Reading a nanobody interface with the Sphingomonas protease inhibitor Inh

The starting design is a nanobody that lays its CDR3 loop along a strand of the protease inhibitor Inh from Sphingomonas, with CDR1, CDR2 and part of the framework touching the surrounding surface. All structures and outcomes here come from a structural model, so they are plausible predictions that no experiment has checked.

Target sequence: MKHGFALAIALVVASPALAEDWDFMLTNGSGKPIKTIELAPAGTTDFKPQTIDPETRRDPVIKAGAKTTIRFDKAASQCRFDLKATFEDGTTQIWTGANVCDNSYITIKLANGKATISAN

Starting nanobody: QVQLQESGGGLVQAGGSLRLSCAASGSTFSIKNMGWYRQAPGKEREFVAAINRNGDSAYRDSVKGRFTISRDNAKNTVYLQMNSLKPEDTAVYYCAATSKPRVLYFDYWGQGTQVTVSS

Folding the sequences together gives this model.
Amino acid sequence: MKHGFALAIALVVASPALAEDWDFMLTNGSGKPIKTIELAPAGTTDFKPQTIDPETRRDPVIKAGAKTTIRFDKAASQCRFDLKATFEDGTTQIWTGANVCDNSYITIKLANGKATISAN
Amino acid sequence: QVQLQESGGGLVQAGGSLRLSCAASGSTFSIKNMGWYRQAPGKEREFVAAINRNGDSAYRDSVKGRFTISRDNAKNTVYLQMNSLKPEDTAVYYCAATSKPRVLYFDYWGQGTQVTVSS
């Protein structure tokens, strides 16, 4: 009987520093109900959906003036994100350049067609 | 390092109110966000509320409108006003703090204070 050598497969474990769970508080200052929020690294078109936390969010729609937590995965070195909202009416808006490494409360605003961010 | 000390827990009847306090000491200049978590026996610790230095706040949906978080930066103290208490609010309440710009992540934790809501 041959004893087979067990080949120990060295799993390449991705470093935790390559991707991390992140969050911030979003205030919907657009004046319109938001159906979905997506995030992309700033200046890219790689918009991905947020991670939904059912315990912190009962309402699938983010009403005008409402606050909700946004939870997502990011590369450890990526701090600036573009935010894309899809409204209940199916139209979209992008806000650019939110720095989530420096700010934990982000307000998106839309006034007279002008998209702006306030961040803390 | 940051140390957190909770107070104000106790026994209250359903519909009643309690006010929790949590004082921070140590390296308090680095604290960006403070908050409250709770844990009932046999359950996972769950988010209740958070607040930044500017007073921007976040709440677990089940406590919105009943609980109010507030902060006194000069005293390095965070408060949780709990109104219209229900038996399901019974838990150990933990104060938490972080130096990171995060709403749902905390580095420092207090020892906890018991809140018991009887029917």

Residues are numbered sequentially along each chain, not by an antibody scheme. In CDR3, the backbones of V103 and L104 hydrogen bond to target D23, R102 forms a salt bridge with that same aspartate, and P101 rests on a target loop. N33 in CDR1 hydrogen bonds to target S104, while CDR2 covers target M25, Y105 and N120. Framework residues R60 and D61 pair with target E55 and R58. Each candidate is compared with its parent, the best design so far.

What happens with R to F at position 102, in CDR3? Predicted binding is weaker. The arginine lies against target W22 and D23, pairs with the charge of D23 and hydrogen bonds to the backbone of D21. Phenylalanine keeps only the W22 contact. Binder Y105 picks up contacts with target D21, D23 and R71, but these apparently cannot replace the lost polar interactions, and R102 stays.

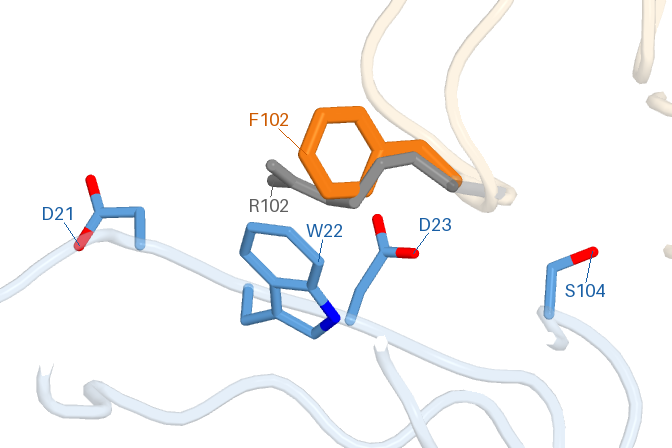
R to F at position 102, with the old side chain gray, the new one orange, and target D21, W22, D23 and S104 blue. The close-ups each come from a single predicted structure, whose polar contacts are dashed; a bond that most other predictions lack is treated as absent in the text.

How does N to M at position 52, in CDR2, fare? This candidate ranks worse and is set aside. Both side chains rest against target Y105, so the contacts do not explain the difference. A short polar amide may simply fit here better than a long, flexible hydrophobic chain.

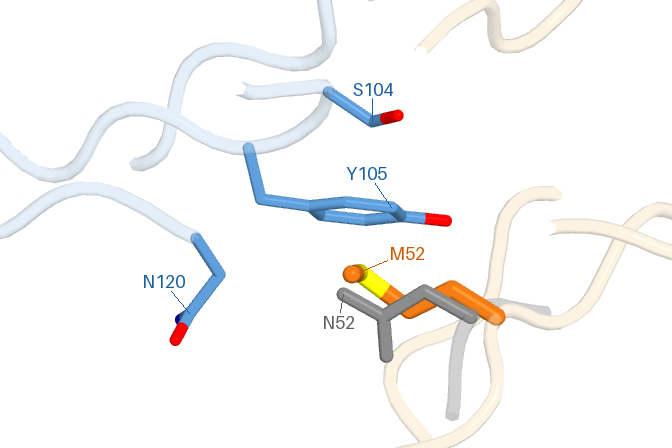
N to M at position 52, with target S104, Y105 and N120.

What about Y to H at position 105 of the binder's CDR3? The predicted effect is negative, so the tyrosine remains. It only grazes target D23, whereas histidine hydrogen bonds to target D21. However, binder R102 loses its packing against D23, which suggests that a new bond can cost more than it brings if it disturbs a neighbor.

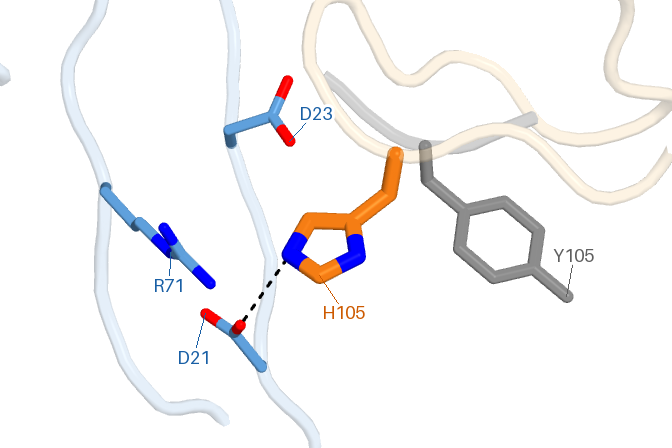
Y to H at position 105, with target D21, D23 and R71.

What follows from R to E at position 102? The candidate is expected to be a far weaker binder and is dropped. The model cannot place it reliably on the target, so there are no new contacts to read. Charge repulsion is the likely cause, since an acid replaces the base that sat beside target D21 and D23.

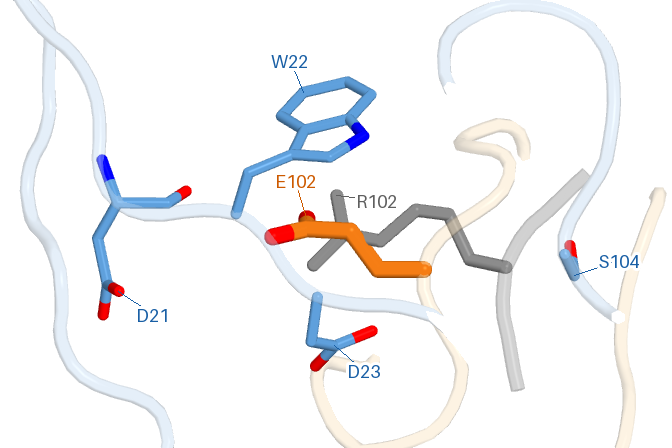
R to E at position 102, with target D21, W22, D23 and S104.

Does L to I at position 104, in CDR3, change the ranking? It stays about the same, and the parent keeps leucine. Isoleucine preserves the backbone hydrogen bond to target D23 and the packing against D23 and T69, and also reaches target R71. Moving the side chain's branch point seems to matter little.

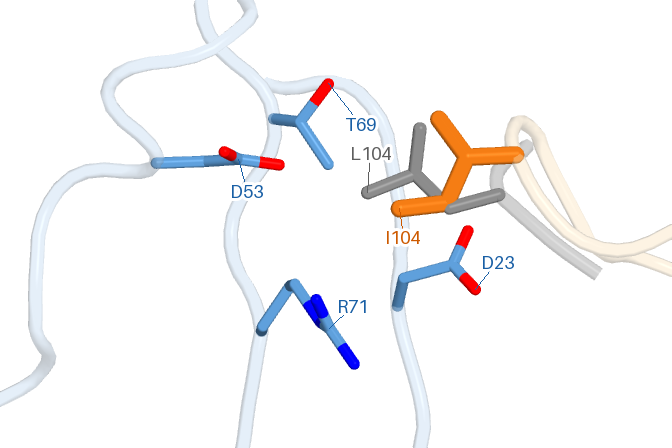
L to I at position 104, with target D23, D53, T69 and R71.

Where does N to Y at position 54, in CDR2, lead? Predicted binding is stronger, and this candidate becomes the parent. The asparagine hydrogen bonds to target N120. Tyrosine packs against that residue instead, while binder D56 gains a hydrogen bond to it. The benefit may come from covering N120 with a ring while still giving it a polar partner.

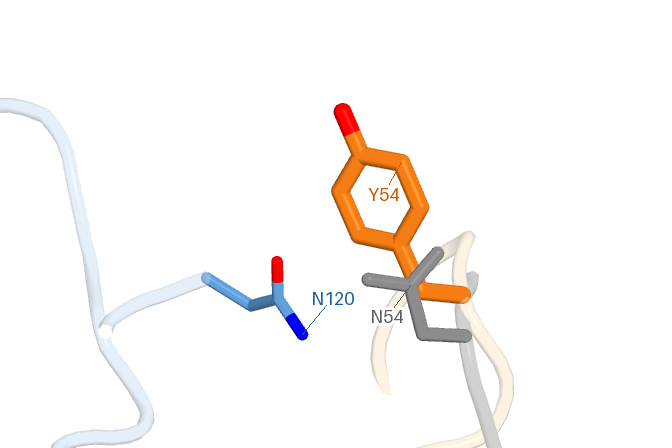
N to Y at position 54, with target N120.

With Y54 in place, what does P to A at position 101 do? This CDR3 substitution is expected to enhance affinity and is carried forward. In the parent, proline touches target W22, C101, D102 and N103. Alanine keeps D102 and N103, gives up the others and meets target S104. A smaller, less constrained residue plausibly lets CDR3 settle more comfortably against this loop.

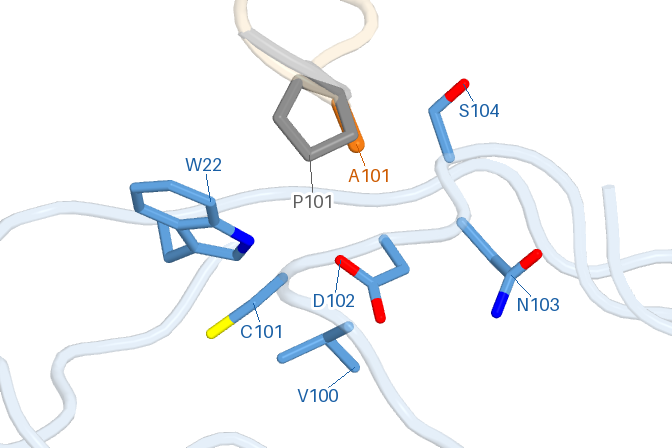
P to A at position 101, with target W22, V100, C101, D102, N103 and S104.

How does this parent respond to R to Y at position 102? The candidate ranks far worse, so arginine is retained. Here R102 forms salt bridges with target D21 and D23 and still bonds to the D21 backbone. Tyrosine touches only target W22. Binder A101 and Y105 gain some packing, but as with phenylalanine, a neutral ring seems a poor match for an acidic patch.

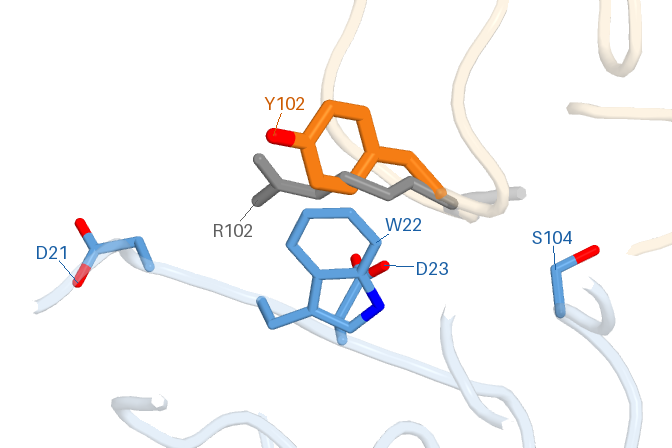
R to Y at position 102, with target D21, W22, D23 and S104.

What is the effect of L to K at position 104? Predicted binding is essentially unchanged, and leucine stays. Lysine keeps the backbone bond to target D23 and trades packing on target D53 and T69 for salt bridges with D53 and E55. The framework gains contacts with target E55 and T56, but binder D61 loses its bond to the target R58 backbone, and R102 loses its D21 salt bridge and D23 packing. The gains and losses may cancel.

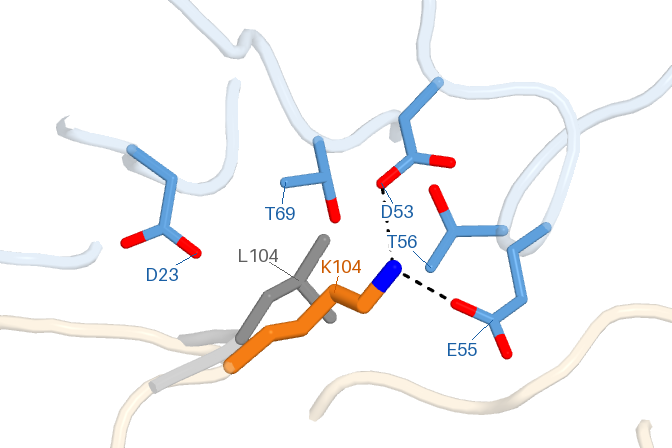
L to K at position 104, with target D23, D53, E55, T56 and T69.

How does Y to F at position 54 compare? It ranks about level with the parent, which keeps tyrosine. Either ring lies against target N120. Because the two differ only by a hydroxyl, the comparison suggests that the ring accounts for the earlier predicted gain at this position.

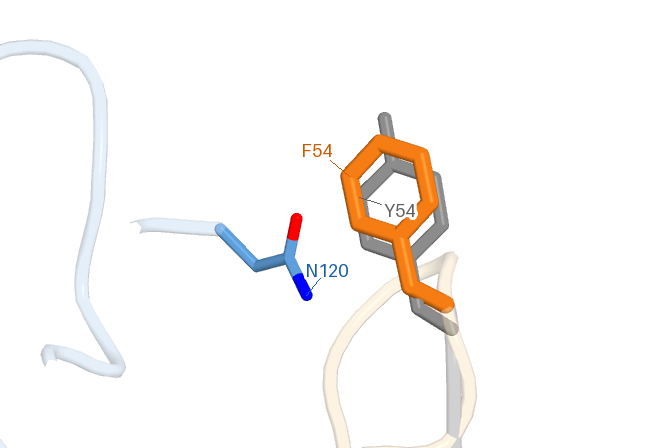
Y to F at position 54, with target N120.

What comes of A to G at position 101? The predicted effect is strongly negative, and alanine is kept. Glycine makes a backbone hydrogen bond with the backbone of target C101, but the packing against target D102, N103 and S104 disappears. The methyl group probably fills useful space, and glycine may also leave CDR3 too flexible.

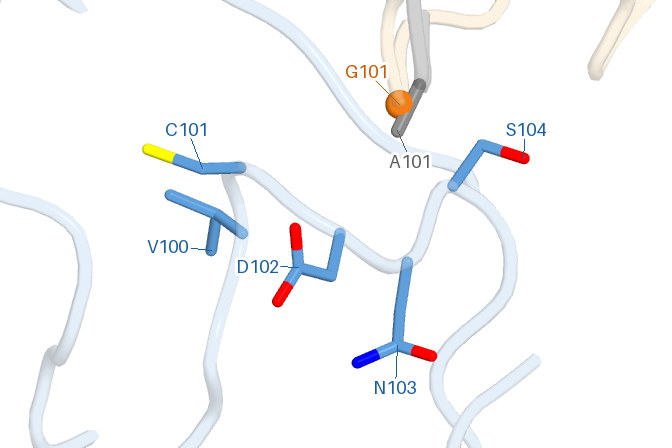
A to G at position 101, with target V100, C101, D102, N103 and S104.

What does L to F at position 104 bring? The predicted effect is roughly neutral, so the parent stands. Phenylalanine holds the backbone bond to target D23 and spreads over D23, M25, T69 and R71, where leucine touches D53 and T69. Elsewhere, binder F47 parts from target T56, A101 parts from target S104, and D61 loses its bond to the target R58 backbone. There seems to be room for bulk here, but no net reward.

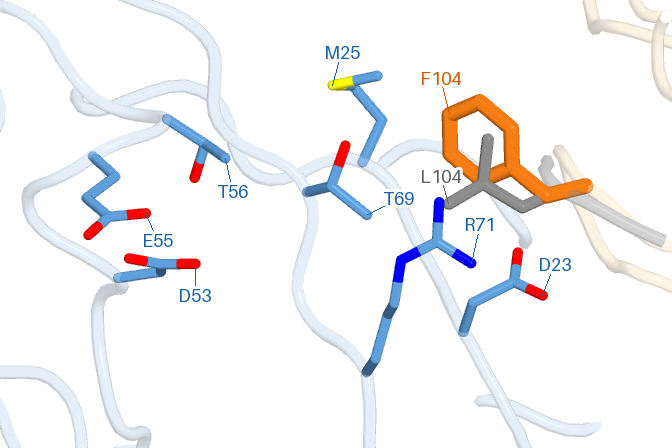
L to F at position 104, with target D23, M25, D53, E55, T56, T69 and R71.

And Y to F at position 105 of the binder? Expected affinity is about the same, and the substitution is not adopted. Both rings merely brush target D23. The hydroxyl appears dispensable, although the histidine candidate shows that not every ring serves equally well.

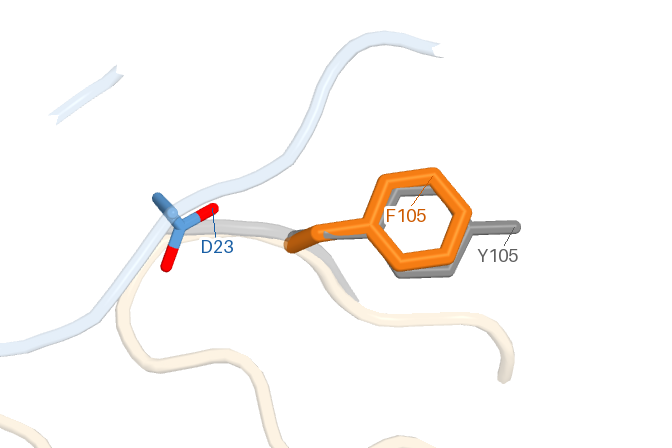
Y to F at position 105, with target D23.

What happens with A to S at position 58, in CDR2? The candidate is expected to be a stronger binder and becomes the parent. Alanine makes only glancing contact with target M25 and Y105, while serine hydrogen bonds to that tyrosine. Binder L104 also gains contact with target R71, though F47 leaves target T56 and D61 loses its bond to the target R58 backbone. The likeliest source of the gain is the small hydroxyl, which finds a partner with little added bulk.

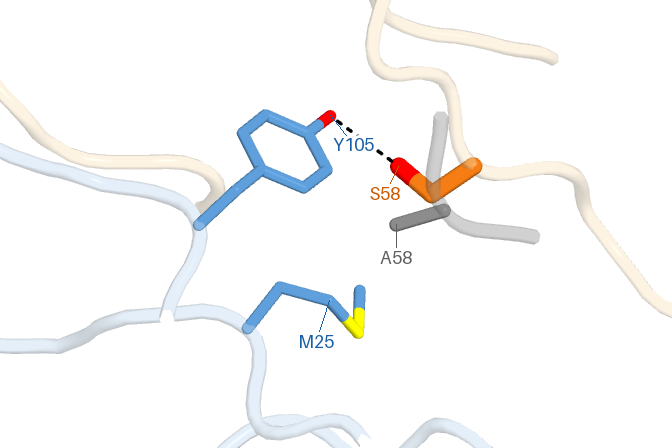
A to S at position 58, with target M25 and Y105.

Next door, how does S to Y at position 57 fare? Predicted binding hardly moves, and serine stays. Both residues hydrogen bond to target K67 through their backbone, and the ring adds no contact. That probably explains why such a large change in size has so little effect.

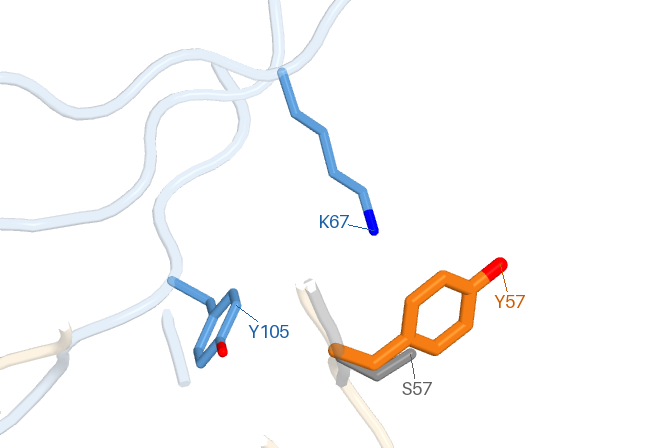
S to Y at position 57, with target K67 and Y105.

What does N to V at position 52 do? It is expected to reduce affinity, so asparagine remains. Valine still touches target Y105, and binder S58 gains packing there, but Y54 loses its contact with target N120. Since methionine also ranks worse, the polar amide may help hold CDR2 in a suitable shape, though the contacts do not show this directly.

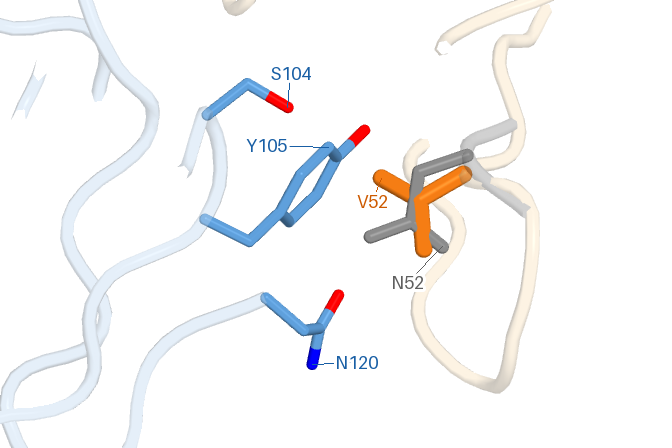
N to V at position 52, with target S104, Y105 and N120.

The best design overall carries N to Y at position 54, A to S at position 58 and P to A at position 101. It ranks far better than the starting nanobody, and its interface is predicted with confidence.

Final nanobody: QVQLQESGGGLVQAGGSLRLSCAASGSTFSIKNMGWYRQAPGKEREFVAAINRYGDSSYRDSVKGRFTISRDNAKNTVYLQMNSLKPEDTAVYYCAATSKARVLYFDYWGQGTQVTVSS

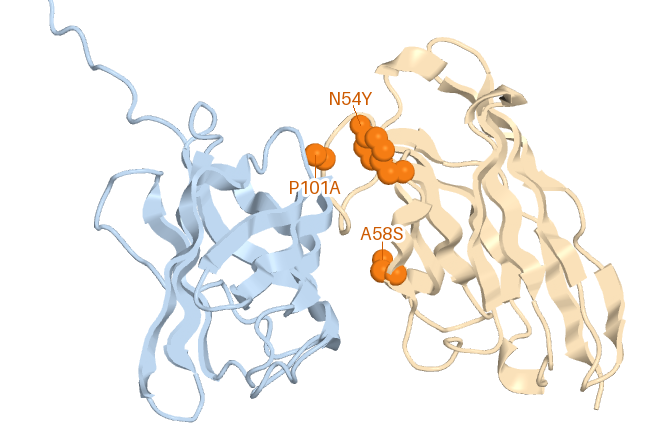
The final complex, with the target pale blue, the binder pale orange and the side chains that differ from the start as orange spheres.

For this target, the predictions favor a CDR3 that runs along the strand from D21 to M25, with the backbones of binder positions 103 and 104 bonded to target D23. They favor arginine at position 102, facing the acidic D21 and D23, and alanine at position 101, against target D102, N103 and S104. Binder V103 nestles among target F24, M25, S104 and Y105, and N33 bonds to target S104, though neither is tested by substitution.

Around target Y105 and N120, the favored CDR2 has asparagine at position 52, an aromatic ring at 54 and a small hydrogen-bonding serine at 58, with D56 touching both target residues. Binder positions 57 and 104, which bond through their backbones, accept the alternatives tried without predicted gain. The models argue against an acid or an aromatic ring at binder position 102, glycine at 101, methionine or valine at 52, and histidine at 105.